# Designing a minibinder against a *Sulfitobacter brevis* regulatory protein

The target was the transcriptional regulatory protein, C terminal, from *Sulfitobacter brevis*, possibly a single domain of it.

Target sequence: MKILAINMASRLSALLRLGERKRWEVIAPRCEFETNELLQLSEFQVVFIYIDGNAPDGFASLISLKYATAHRPIIAILKNDCSQERARAWELGAMICLAENATVSELEMAAVAAVRQFALARNNLIHAGPIEMDITTGSLRILGELVKLPRKQFLLVERLLLAQGKIVTRDQLLNHLYDFDEFPNVKIIDVFICKTRAKFQRAAKMGGAIVTCWGEGYRLAQPQ

Starting binder, 84 residues: MDLQFQLREAWNGFRRTDDPGEKARLRDEIVRLIREILPRLPHSPALDHVVEQLIKQLDKGNAEMAMKQFKAVIHYIKMQERLQ

A model of the two together, with the target as the first chain:
Amino acid sequence: MKILAINMASRLSALLRLGERKRWEVIAPRCEFETNELLQLSEFQVVFIYIDGNAPDGFASLISLKYATAHRPIIAILKNDCSQERARAWELGAMICLAENATVSELEMAAVAAVRQFALARNNLIHAGPIEMDITTGSLRILGELVKLPRKQFLLVERLLLAQGKIVTRDQLLNHLYDFDEFPNVKIIDVFICKTRAKFQRAAKMGGAIVTCWGEGYRLAQPQ
Amino acid sequence: MDLQFQLREAWNGFRRTDDPGEKARLRDEIVRLIREILPRLPHSPALDHVVEQLIKQLDKGNAEMAMKQFKAVIHYIKMQERLQ
């Protein structure tokens, strides 16, 4: 099992001891930048996060984690464990909540349960005619053929699929591909569209599936 | 541009300006835009708590202390767009 451990501080030693005993890999990033890099480069089965609900950044960290790792189960370790704190954590995307003093056995049982429960709940297919995306696995198929895209091109197709044939502006695409503190030139979207069309054409002769709406943006062609 | 784009522009302006009058105007604009966006989303008491902390830090003029709360609000909005 591969575990990401966020803000765990003194609780990290318990999780590391569990990892040694079970031969699980436990990785503890030092900051948000390192967390985001690890999530892009590695598949984690479960994420642990320590939350102090009274701290200024308390539940904000959980929201940003859920945004970054939407397809991974999250276990929240609550400094101020109570029914209200559990309800907040659950609402914001934690699958399991534990008290700050959770035992190593409770950490183990939570990790196993979260991975099992998450596997049973997987159902994240998006379709537009012959184009099928599984958000859970990060896979794209066109006419049943697997199409591998670089991450930015994958996100671009995701946004077009979610629009269900509606026009998506270049600014909307840019907002989907980049965080609020990144400011690439909007013309990069035209480059990504061009590269994505080329891959669609090579894989399935589907380059025409991405429609340019001059002066407005892009859309997926509606079959039928 | 939509409300989300206006919100990001107001935030960036709030961080960059040293003029107290402009900073106060942009703080009020950020709060106004958040209050216009939130009713368009599913009600979330947990998000309301994060927004309260954000407004508290903005009233103090602390863009750096408010950064994590603001980022979380933007991430929540983006997650809701993914579900629609």

The binder's helix 3 met the target around Phe59 and Arg88, helix 4 crossed the stretch from Pro56 to Tyr67, and helix 1 reached Asn175 and the loop bearing Phe180. All structures and binding effects here were computed, not measured. Each mutant was built from, and compared with, the best design so far, called the template.

## The contacts of helices 3 and 4

The H49Q mutant's predicted engagement with the target remained about steady. In helix 3, His49 had rested against the target's Arg88, whereas glutamine only grazed Arg88 and Phe59. The binder's Met79 gained a contact while Ala46 and Val50 lost some, and the template stayed.

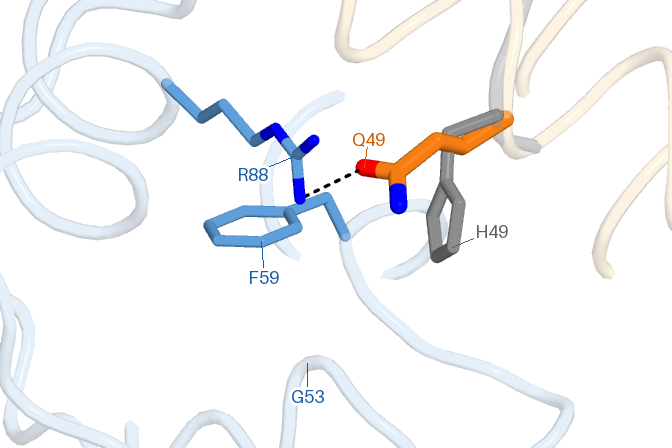
H49Q near target Gly53, Phe59 and Arg88, with the old side chain gray, the new one orange and target residues blue. Only one of the repeated predictions is pictured each time, with dashes for its possible hydrogen bonds; the discussion ignores those that don't recur across predictions.

According to the structural model, K68R/R82T, both in helix 4, decreased binding. Arginine at 68 preserved the salt bridge to the target's Asp57. Arg82, however, had lain against target Tyr67 and hydrogen-bonded to its backbone, and the short threonine did neither. That loss was the likelier cause, though neither substitution was tested alone.

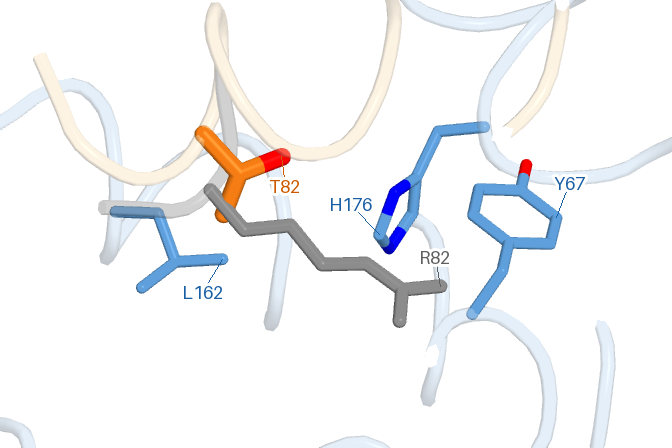
R82T with target Tyr67, Leu162 and His176.

With S44Y/Q69D installed, the binder was predicted to be far inferior, and no reliable complex emerged. The loop residue Ser44 had hydrogen-bonded to target Glu91, and Gln69 in helix 4 to the backbone of target Pro56. Tyrosine may have crowded the first site, or aspartate may have been repelled by target Asp57 near the second.

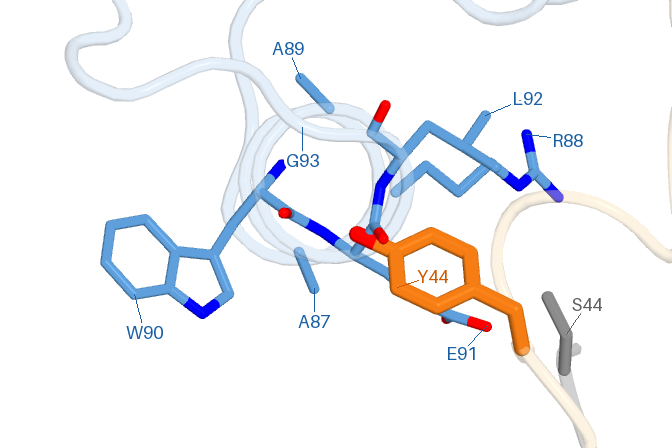
S44Y overlaid on the earlier design's pose, beside target residues Ala87 to Gly93.

## Helix 1 and the edges of the site

Versus the template, E9M was probably the stronger binder. Glu9 in helix 1 had lacked a lasting partner, but methionine settled against the target's Phe183. The binder's Phe5 joined it there, while Asp2 hydrogen-bonded to target Asn175. A flexible, nonpolar side chain plausibly suited the aromatic ring better than a carboxylate did. This mutant became the template.

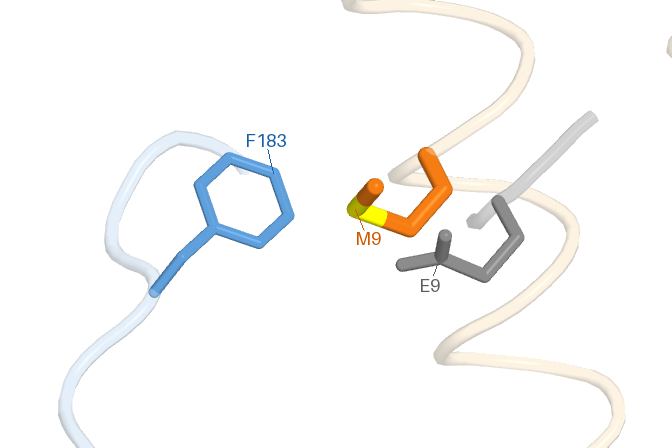
E9M beside target Phe183.

One would have expected Q53Y to bind about as tightly as the template. Gln53 in helix 3 had made no persistent contact, and tyrosine lay against target Pro56, a common pairing of rings. The binder's His49, Val50 and His75 lost contacts, perhaps offsetting the gain, and the substitution was set aside.

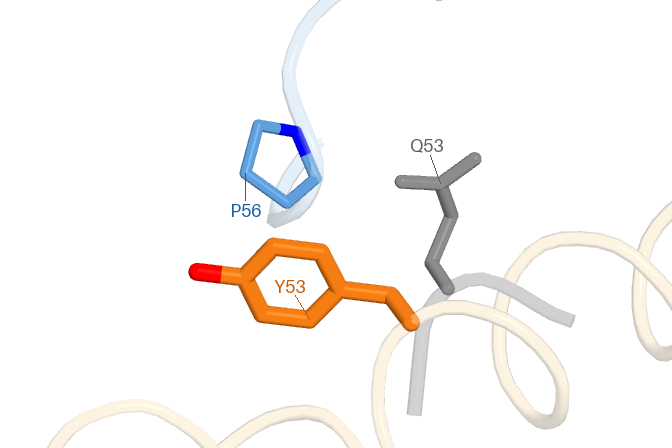
Q53Y beside target Pro56.

D2S brought neither gain nor loss in predicted binding. Near the binder's N terminus, Asp2 had hydrogen-bonded to target Asn175, while serine merely brushed Asn175 and Asp171. That bond apparently contributed little, and the template was unchanged.

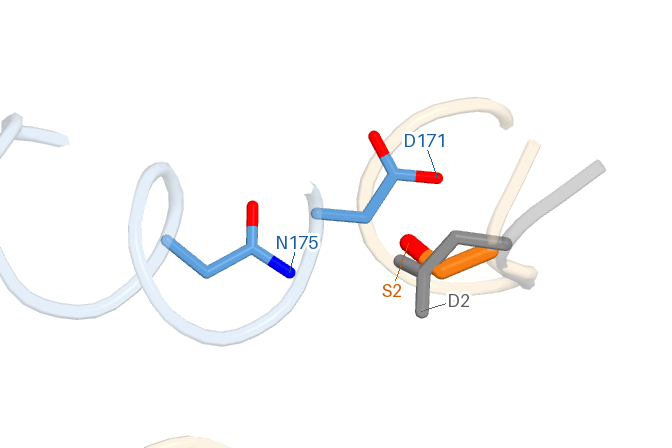
D2S with target Asp171 and Asn175.

## The polar contacts of helices 1 and 4

The R8S/K68G mutant's predicted engagement faded sharply. Arg8 in helix 1 had hydrogen-bonded to the target's Asn175 and Glu182 backbone while lying against Phe180 and Phe183. Serine kept only the ring contacts. Glycine at 68 gave up the salt bridge to target Asp57 and may also have loosened helix 4. New polar contacts from the binder's Gln4, Asn12 and Arg15 did not compensate.

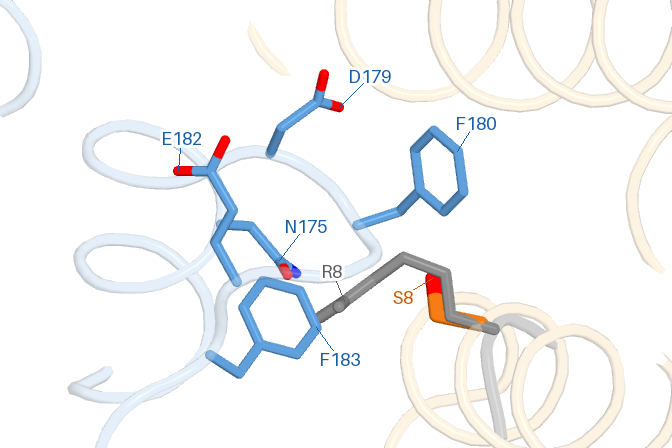
R8S with target Asn175, Phe180, Glu182 and Phe183.

In the model, K68H/H75Y/E81Q/R82Q greatly decreased binding and left no dependable pose. Of these helix 4 residues, Glu81 had hardly met the target. Lys68 had paired with target Asp57, His75 had hydrogen-bonded to target Ser64 and Asp179, and Arg82 to target Tyr67 and His176. Lost positive charge or a tyrosine too large for its space could each have contributed.

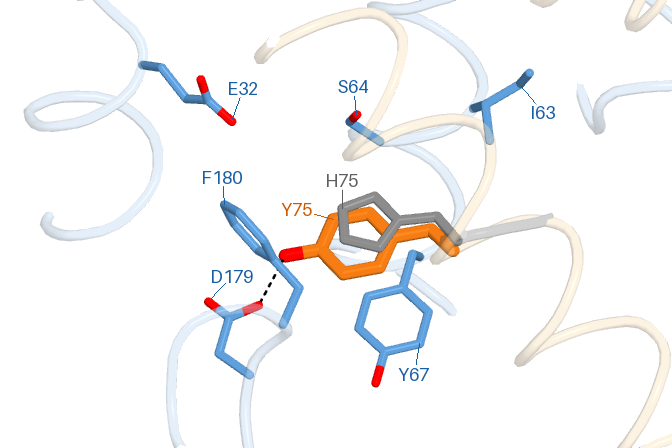
H75Y among target Ser64, Tyr67, Asp179 and Phe180.

Carrying Q69L/A72L, the binder was expected to be much inferior, and it could not be placed on the target with confidence. Leucine could not supply Gln69's hydrogen bond to the target's Pro56 backbone. Ala72, mid-helix, had nestled against target Ala60 and Ile63, where a larger side chain may have pushed the helices apart.

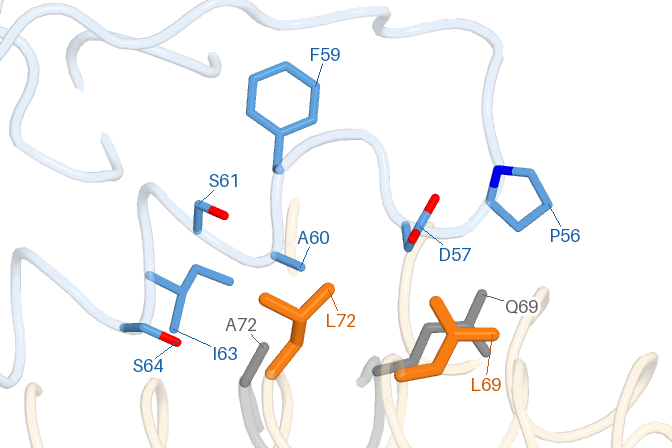
Q69L/A72L with target Pro56, Asp57, Ala60 and Ile63.

Against the template, S44Y/K78R was probably a far weaker binder, again without a credible complex. Tyrosine removed the serine that bonded to target Glu91. Lys78 in helix 4 had leaned on target Tyr67 and bonded to the backbone of target Asn175 and Tyr178, a geometry that arginine might not have reproduced. Both mutants containing S44Y fared badly, which cast suspicion on it without isolating it.

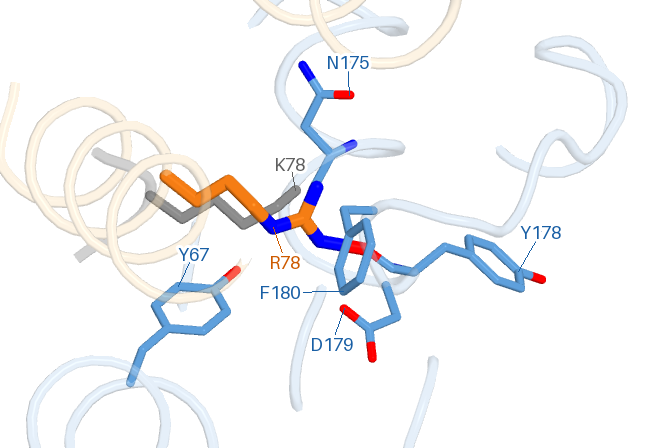
K78R with target Tyr67, Asn175 and Tyr178.

One would have expected D2E/R8M/S44N/R82K to bind much more weakly, and its placement was unresolved. Every altered residue had hydrogen-bonded to the target: Asp2 and Arg8 to Asn175, Ser44 to Glu91, and Arg82 to Tyr67 and His176. Methionine could not replace arginine's hydrogen-bond donors, and lysine offered fewer, but the blame could not be apportioned.

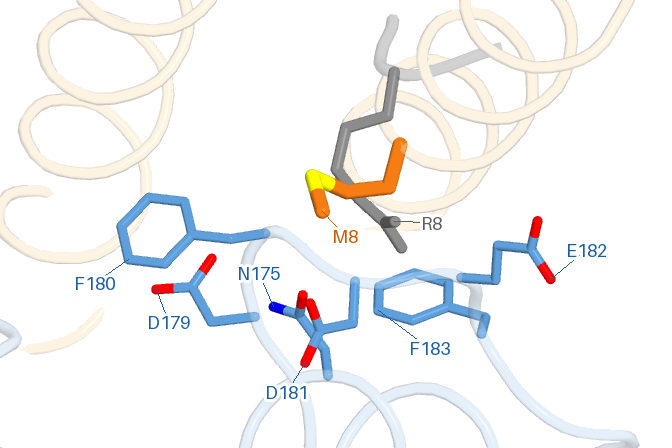
R8M with target Asn175, Phe180, Glu182 and Phe183.

## Around the target's Tyr67 and Arg88

K78Q was dropped, with worse predicted binding. Like Lys78, glutamine touched target Tyr67 and bonded to the target's Asn175 backbone. It added a hydrogen bond to Tyr67 but lost the one to the target's Tyr178 backbone. The binder's His75 also lost its bond to target Asp179, and His49 its contact with target Arg88, so the cost may have been partly indirect.

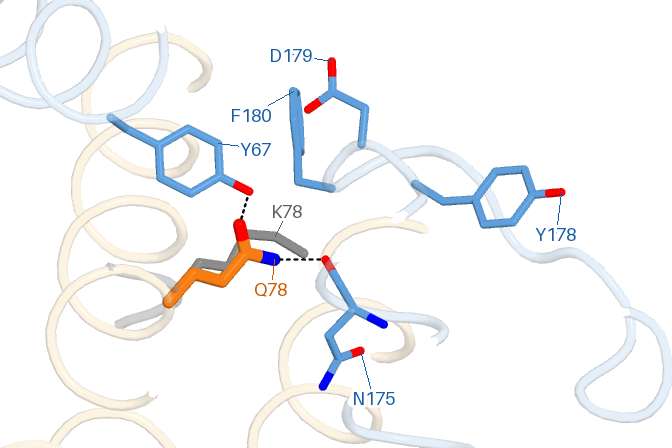
K78Q with target Tyr67, Asn175, Tyr178 and Asp179.

The D2S/P45S/Q53Y/K78S mutant's predicted engagement intensified, and it became the template. Ser2 bonded through its backbone to target Asp171, and Tyr53 again covered target Pro56. In helix 3, Pro45 had only skimmed target Glu91, but Ser45 hydrogen-bonded to target Arg88. Ser78 still touched target Tyr67 without lysine's backbone bonds, so those were evidently dispensable here, as was Ser44's bond to target Glu91. D2S and Q53Y had each been neutral alone, leaving P45S, K78S or the combination as possible causes.

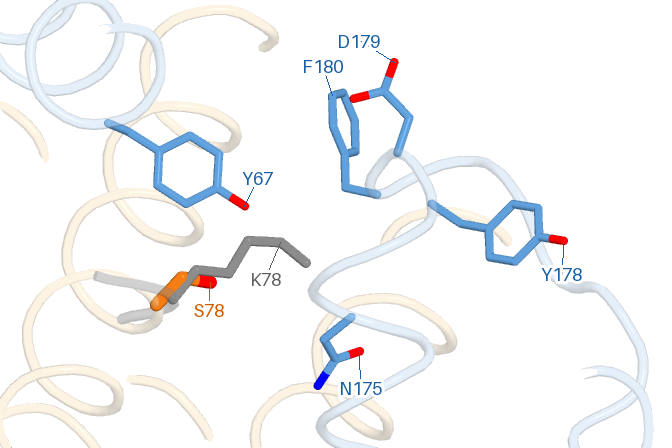
K78S with target Tyr67, Asn175 and Tyr178.

According to the model, H49Q/M65G increased binding, and both substitutions were carried forward. His49 had by now only grazed target Arg88, whereas Gln49 hydrogen-bonded to it and to the target's Gly53 backbone. Position 65 in helix 4 had no lasting contact as either methionine or glycine. Since H49Q had earlier been neutral, its new bonds may have depended on the altered template or on M65G.

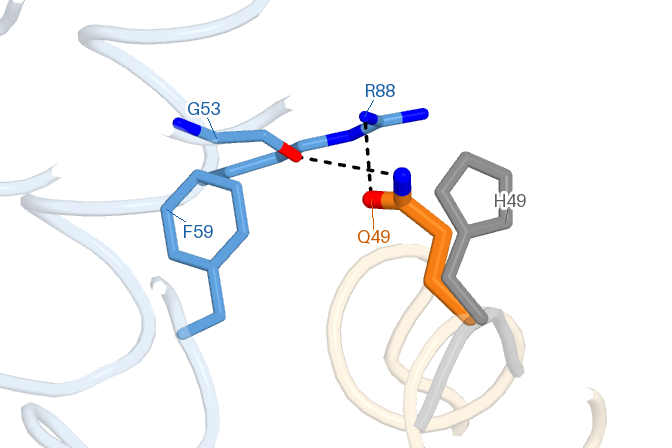
H49Q with target Gly53, Phe59 and Arg88.

## Around the target's Phe180

With S2N/R8S/Y53F/K71M installed, the binder was predicted to be far inferior, with no trustworthy pose. Ser2 had bonded to target Asp171 and Asn175, and Tyr53 had covered target Pro56, as phenylalanine in principle could. The likelier losses were Arg8, bonded to the target's Asn175 and Tyr178 backbone, and Lys71 in helix 4, salt-bridged to target Glu32. Both had also flanked target Phe180.

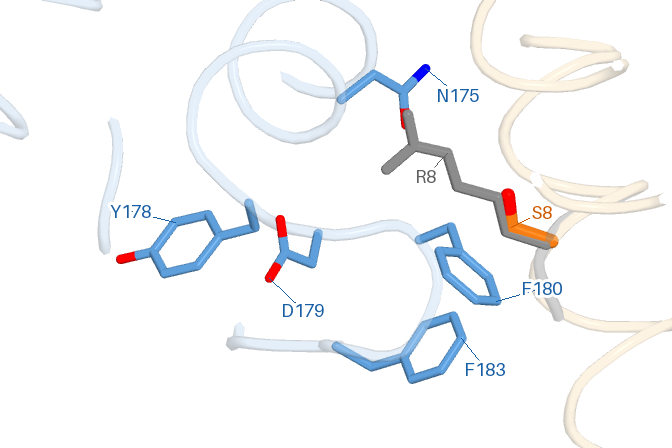
R8S overlaid on the earlier design's pose, with target Asn175, Tyr178, Phe180 and Phe183.

## What the target wanted

The best design carried D2S/E9M/P45S/H49Q/Q53Y/M65G/K78S. It was predicted to bind far better than the start, through a confidently modelled interface.

Final sequence: MSLQFQLRMAWNGFRRTDDPGEKARLRDEIVRLIREILPRLPHSSALDQVVEYLIKQLDKGNAEGAMKQFKAVIHYISMQERLQ

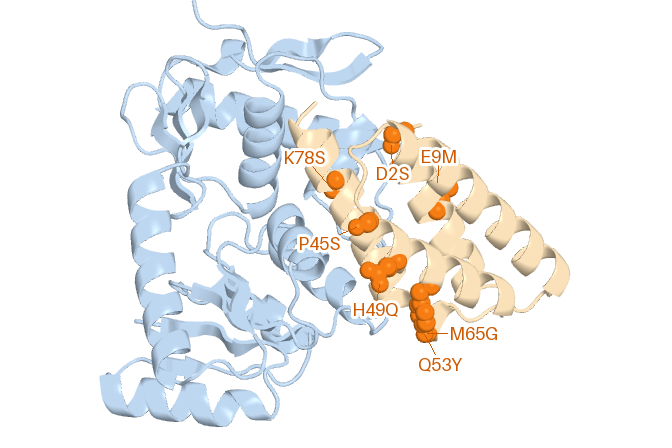
The final complex, with the target pale blue, the binder pale orange and side chains differing from the start as orange spheres.

The predictions favored nonpolar cover for the target's aromatic loop. The binder's Trp11, Met67, Phe70 and Ile74 surrounded target Phe180, while Phe5 and Met9 met target Phe183. E9M was the only substitution that improved predicted binding on its own.

They also favored long, basic side chains on the binder: Arg8 by target Asn175, Lys68 by target Asp57, Lys71 by target Glu32, and Arg82 by target Tyr67 and His176. Every mutant altering these fared worse, although always with other changes present.

Elsewhere, the preferred design kept a small Ala72 against target Ala60 and Ile63, with Gln69 and His75 hydrogen-bonding on either side. Neutral, polar Ser45 and Gln49 engaged target Arg88, and aromatic Tyr53 covered target Pro56. The predictions argued against glutamine at binder position 78 and, less directly, against bulk at 44, 72 or 75 and the removal of hydrogen-bond donors at 8 or 69.